# Editing a nanobody against a DUF1905 domain-containing protein from Desulfobacteria

Target sequence: MKLLEWEVSEDSYQEQINIPKEIRALAGEEGISTEVKQSAAVEILNLTTGESYTGRLAITGTHQLYLPVEIQKMLEGAGRIRIRLI

Starting nanobody: EVQLVESGGGLVQPGGSLRLSCAASGFTFSDYIMSWVRQAPGKGLEWIGTIFVDGSPGYNPSLKSLVTISRDNSKNTLYLQMNSLRAEDTATYYCAAISDSNGFVSLGNYDYWGQGTTVTVSS

Here is the predicted structure of the unmutated complex.
């Protein structure tokens, strides 16, 4: 079982989070697009509070997930989060 | 009528293990995200972990090595296995449920909460 997930550790979360190259490769093998100007279904979990978001987020820039302000607020105070492509 | 009923709490010695259960009824259990949350005396709520509808768990990193969350959809039951218990693990343990929706999950928006089961870790 391969998991399309990774953890991020930041002091604060801004409007973009990189999708690691390794995750993009695994996603391609599973038929999940991580192309810029498309979107990905994701699960984001704040590992401090257990708050989470499930939904589709845009892929922008250099293969980055765009984080709307509501998600940035959910991640306030998190040092560590988990992101999973679903 | 929806119910979540925790059980399995009690007195346990330091270093011991305990398995808590949360029996659910009145909703389609397999469509719900389930979480364990605890509250030590005089403290706020502490998220332990969540198990999503596909069975993928996520854990508070401070507790990850000590706990395992599982679900048995055929029995409508959520489990929390706790190992190497210490006095600071003394708390009331709650299960909570929220439908698998396309949005945010937070401690303030769970649809259902159990009444809690109390674990006391003491010599």

The site lay mainly on the target's strands. The binder's CDR2 faced target E43, L45, S52, R82 and R84, while CDR3 paired with the backbone of target S52 and T54 and reached a helix. Binder framework residues W47 and P61 rested around target L47.

Numbering is sequential along each chain, and edits always refer to the binder. All structures and changes in binding were computed, and none was checked by measurement.

## The CDR2 face

Round 1 made D54E, lengthening a residue that formed a salt bridge with target R84. As a result, predicted affinity was neither gained nor lost. The glutamate only grazed R84, but binder S56 gained a hydrogen bond to target R82, perhaps compensating. The starting design remained the template, the best design so far.

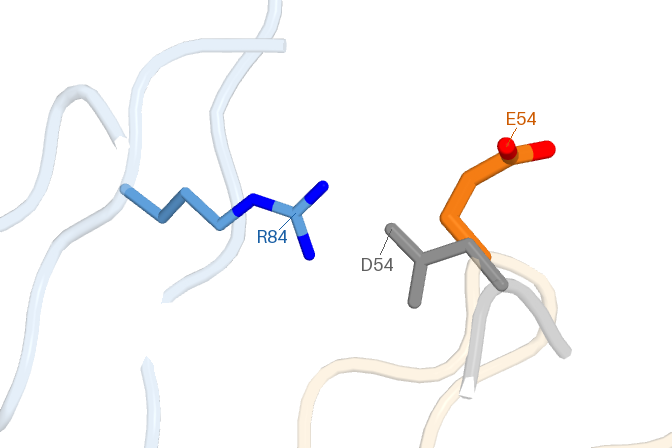
D54E beside target R84, with the old side chain gray, the new one orange and the target blue. Here and below, any dashes link polar atoms that lie close in one sampled model; a bond that most other predictions lack is treated as absent in the text.

Round 2 introduced G58V where glycine lightly touched target L45 and R82. The variant was predicted to bind far less avidly than the template. No reliable complex emerged, suggesting that a branched side chain fitted poorly here.

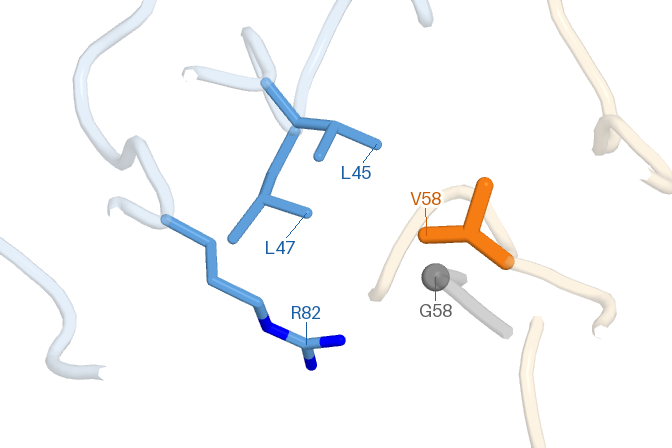
G58V with target L45, L47 and R82.

In round 3, F52R replaced a ring lying against target E43, L45 and S52. The change seemed to hurt predicted binding badly. The binder could not be placed with confidence, possibly because it needed the ring's flat, nonpolar surface.

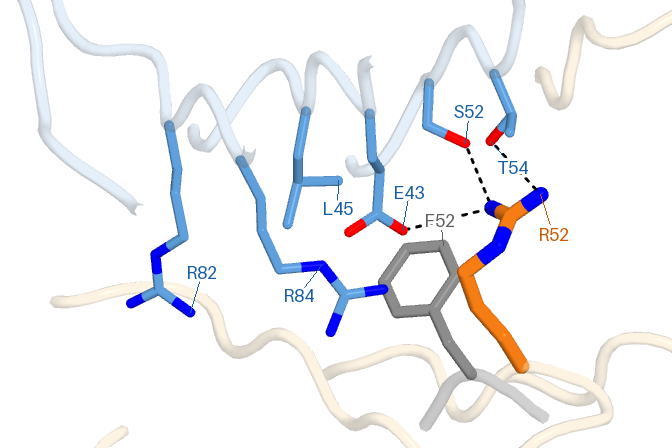
F52R with target E43, L45, S52 and R84.

Round 4, F52M+Y59F, altered the same ring and a tyrosine that brushed target L47. The prediction was poorer binding. Methionine kept only the contact with target E43, while F59 still brushed L47. Lost packing was the likelier cause, although neither edit was isolated.

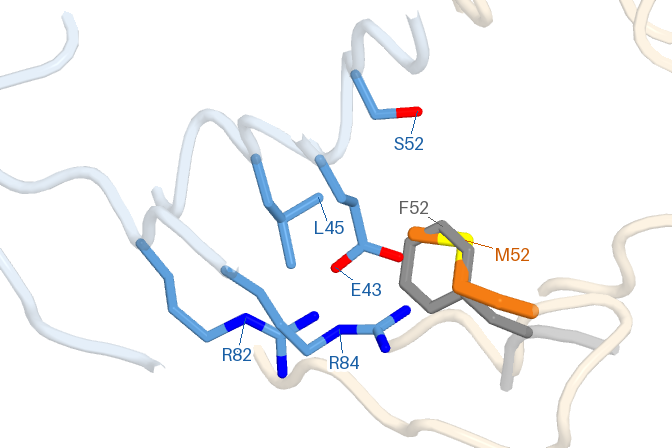
F52M with target E43, L45 and S52.

Round 5 made T50V at a threonine in faint contact with target G50. Computed affinity neither rose nor fell, and the template stayed. Valine settled against target L45, and its similar branched shape probably explained the tolerance.

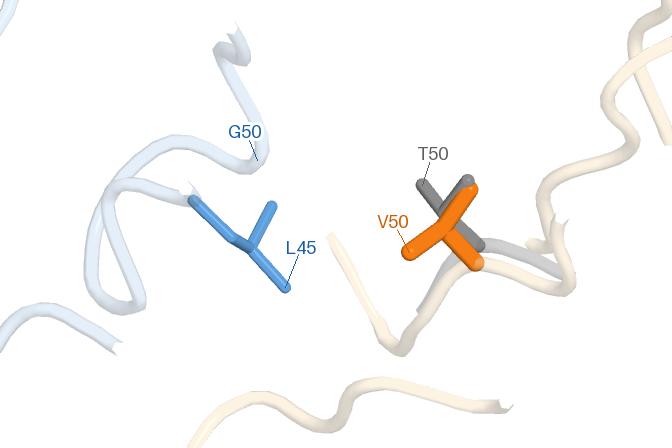
T50V with target L45 and G50.

## CDR3 along the target strand

Round 6 combined N102H+S106R, where asparagine had grazed target Y53 and serine had rested on target E51. The variant was predicted to bind more avidly and became the template. H102 made no lasting contact, while R106 lay against E51. Charge attraction may have helped, but no salt bridge appeared and neither edit could be credited alone.

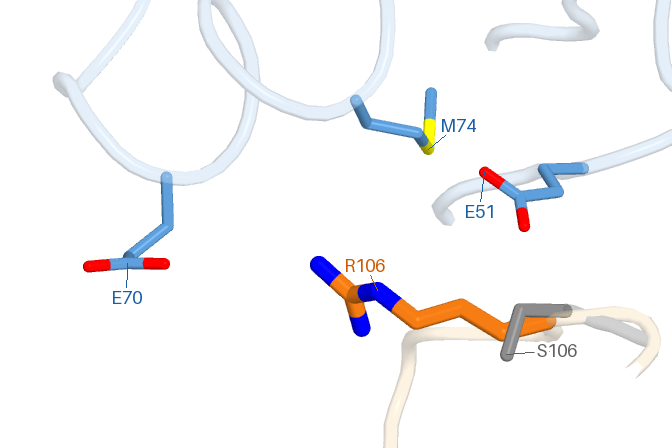
S106R with target E51, E70 and M74.

Round 7 placed G103T at a glycine whose backbone hydrogen-bonded to that of target T54. The change seemed to do nothing for predicted binding and was set aside. Threonine kept the bond, which needs no particular side chain, and added packing against target Y53 without evident benefit.

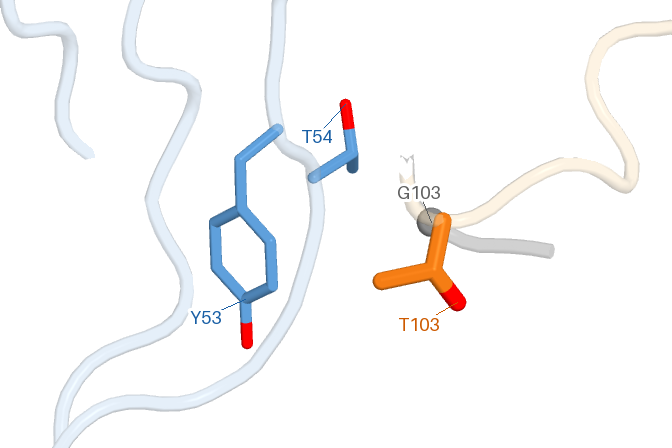
G103T with target Y53 and T54.

## The surface shared by CDR2 and CDR3

Round 8 tried T50D at the threonine bordering target G50. The computed verdict was much poorer binding. No dependable pose was found, perhaps because a carboxylate near target L45 was costly to strip of water.

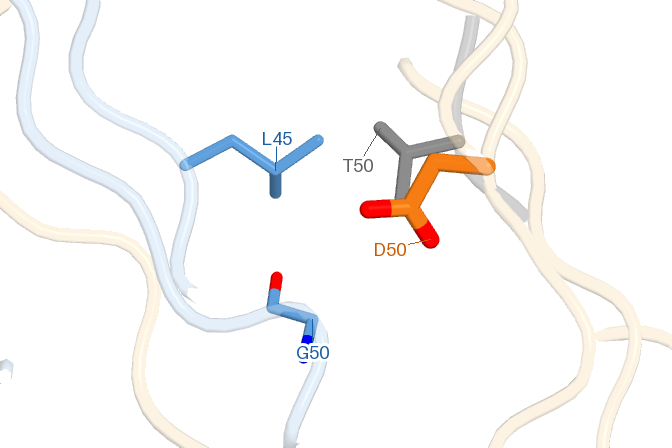
T50D with target L45 and G50.

Round 9, G58S+G103Y, replaced the glycine near target L45 and R82 and the one bonded to target T54. Predicted affinity fell as a result. S58 hydrogen-bonded to R82, and Y103 kept the backbone bond while meeting target Y53. However, binder F52 left target L45 and S52, and binder P57 lost its bond to R82. CDR2 was plausibly displaced, though either edit could have been responsible.

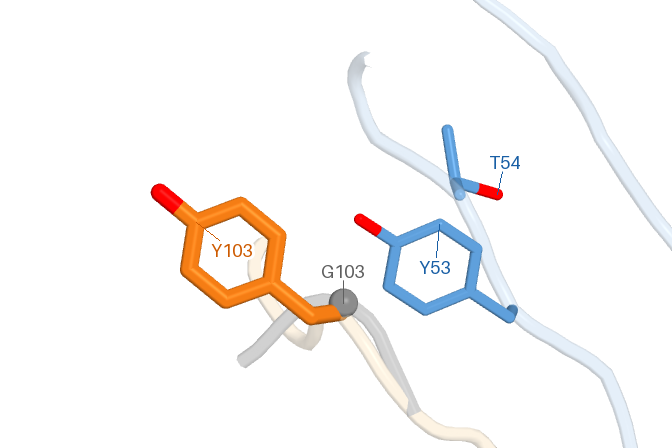
G103Y with target Y53 and T54.

Round 10, F52R+R106Q, changed the ring over target E43, L45 and S52 and the arginine on target E51. The variant was expected to bind far less avidly than the template. Q106 retained its contact, and R52 formed a salt bridge with target E43 and hydrogen bonds to target S52 and T54. Yet R52 also approached the positive target R84, whose salt bridge with binder D54 vanished. Given round 3, F52R probably sufficed for the loss.

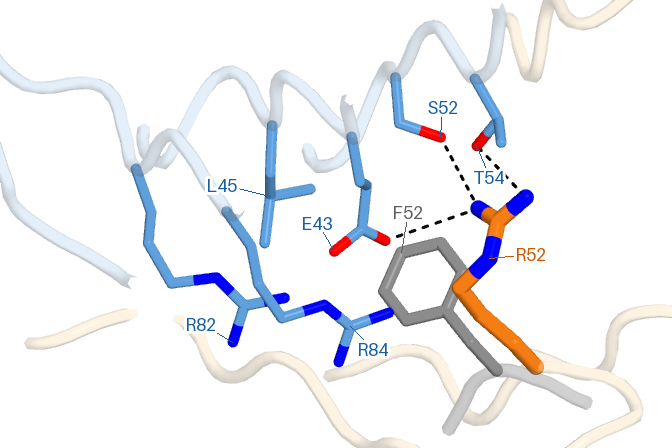
F52R with target E43, S52, T54 and R84.

Round 11 shortened the threonine near target G50 through T50A. The change seemed to hurt modelled binding severely, leaving no trustworthy complex. With valine tolerated and aspartate not, this position apparently needed a small branched side chain, perhaps to support neighbouring binder residues.

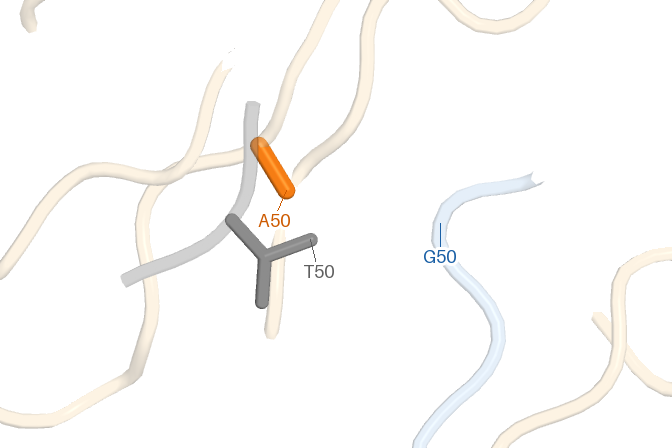
T50A with target G50.

Round 12, F52V+G103F, edited the ring on target E43, L45 and S52 and the glycine paired with target T54. The predicted result was much poorer binding. No credible pose remained to inspect. Removing the ring fitted the earlier losses, but G103F may have contributed.

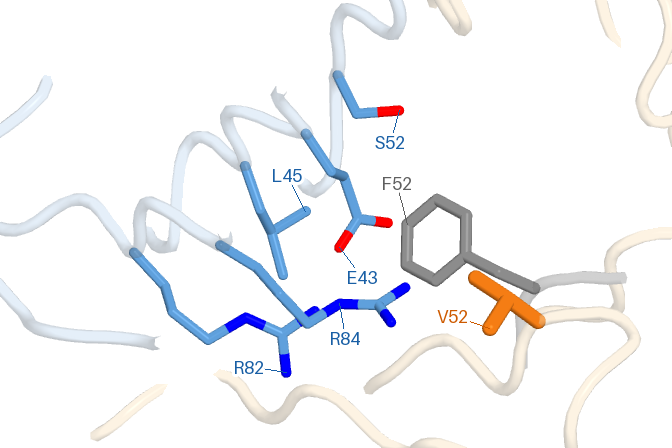
F52V with target E43, L45 and S52.

Round 13 made S56E+Y59A, where serine now hydrogen-bonded to target R84 and tyrosine skimmed target L47. Predicted affinity was essentially unchanged, and neither edit was kept. E56 formed a salt bridge with target R82 and lay against R84, but repulsion from target E5 may have cancelled the benefit. A59 still skimmed L47.

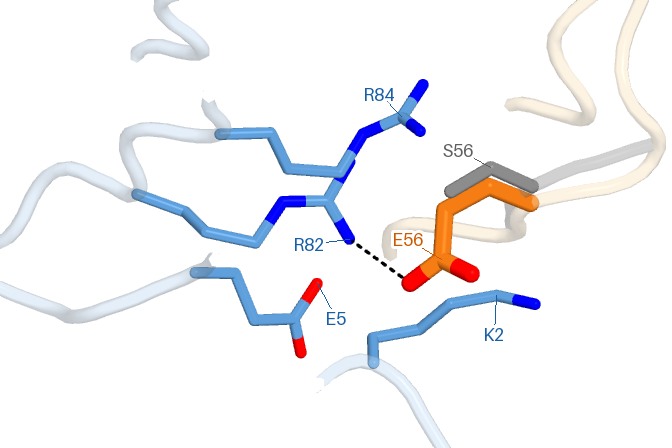
S56E with target E5, R82 and R84.

Round 14, G58A+F104Y, changed the glycine beside target L45 and R82 and a ring nestled among target Y53, E70, I71 and M74. The variant was predicted to bind less avidly than the template. Both new residues kept these contacts, but binder F52 lost target L45 and S52, and binder D54 lost its salt bridge. This hinted at crowding in CDR2 without clearing F104Y.

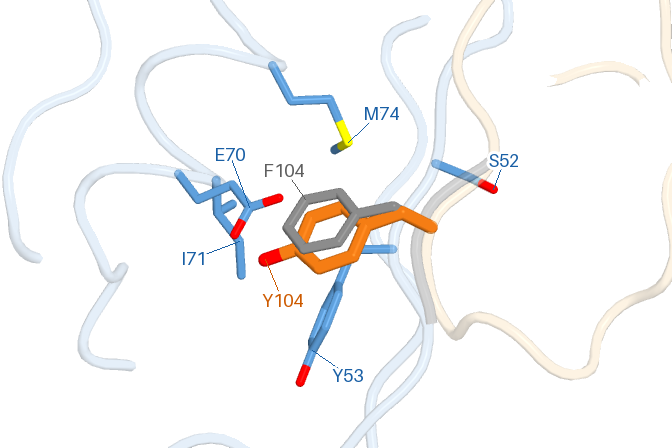
F104Y with target Y53, E70, I71 and M74.

## CDR2 beside the target arginines

Round 15 introduced P57Q at a proline whose backbone hydrogen-bonded to target R82. The change seemed neutral in the prediction and was not retained. The bond survived, and binder S56 gained another to R82, suggesting that position 57 contributed mainly through its backbone.

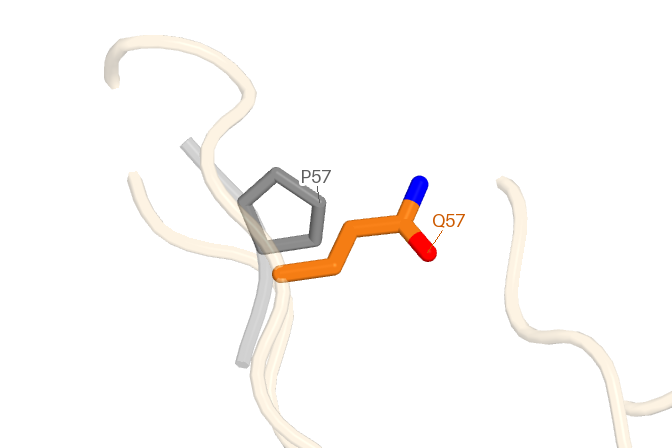
P57Q, with no target residue near enough to be drawn.

Round 16 tried G58Y at the glycine grazing target L45 and R82. The computed outcome was poorer binding. Tyrosine hydrogen-bonded to target E5, R82 and R84 and pressed against E5, L45 and R82, but binder F52 lost target S52 and binder P57 lost its bond. Every variant with a side chain at 58 had fared worse, implying that glycine let CDR2 seat closely.

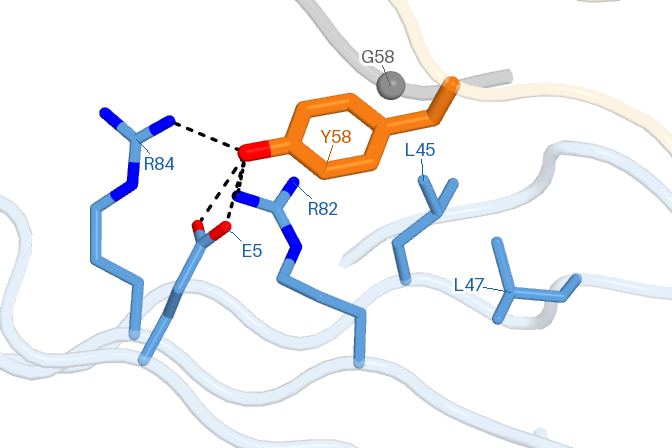
G58Y with target E5, L45, R82 and R84.

Round 17 made S56Y at the serine bonded to target R84. As a result, predicted affinity was gained, and the edit entered the template. Tyrosine spread across target L3, E5, R82 and R84 and hydrogen-bonded to E5, although binder F52 lost target L45. A neutral polar ring probably suited this patch of mixed charge better than glutamate had.

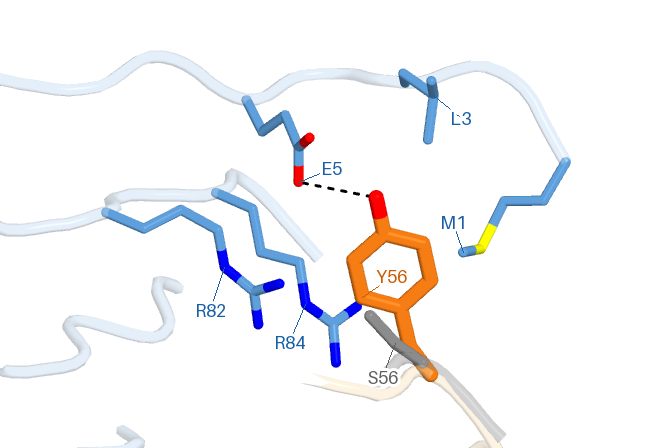
S56Y with target L3, E5, R82 and R84.

## CDR3 beside target Y53

Round 18 introduced G103Q at the glycine paired with target T54. The variant was expected to bind more avidly than the template and replaced it. Glutamine preserved the backbone bond and leaned on target Y53. Its longer, flexible chain may have fitted better than threonine, but the contacts did not distinguish them, and the templates differed.

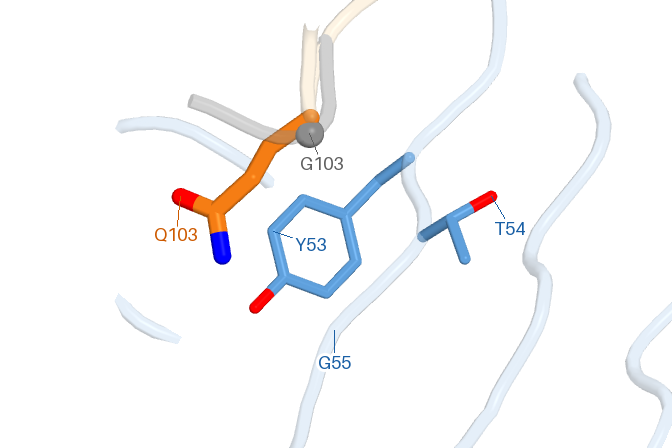
G103Q with target Y53, T54 and G55.

## The interface as a whole

The best design carried S56Y+N102H+G103Q+S106R and was predicted to bind far better than the starting nanobody, with a confidently modelled interface.

Final sequence: EVQLVESGGGLVQPGGSLRLSCAASGFTFSDYIMSWVRQAPGKGLEWIGTIFVDGYPGYNPSLKSLVTISRDNSKNTLYLQMNSLRAEDTATYYCAAISDSHQFVRLGNYDYWGQGTTVTVSS

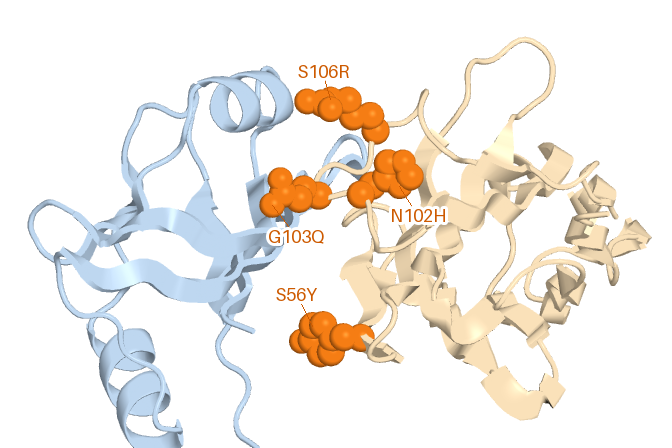
The final complex, with the target pale blue, the binder pale orange and side chains changed from the start as orange spheres.

The predictions favored a binder that kept F52 against target E43, L45 and S52, with glycine at 58 and threonine or valine at 50. Binder D54 and the backbone of P57 engaged the target arginines, F104 reached the helix, and the backbones of 103 and 105 paired with the target strand. Framework W47 and P61 supplied packing but were never varied.

Around this core, the predictions favored tyrosine at binder position 56, glutamine at 103, and H102 together with R106. They disfavored variants that removed the ring at 52, added a side chain at 58, or placed alanine or aspartate at 50. New polar contacts at 52 or 58 did not appear to repay the existing contacts they disturbed.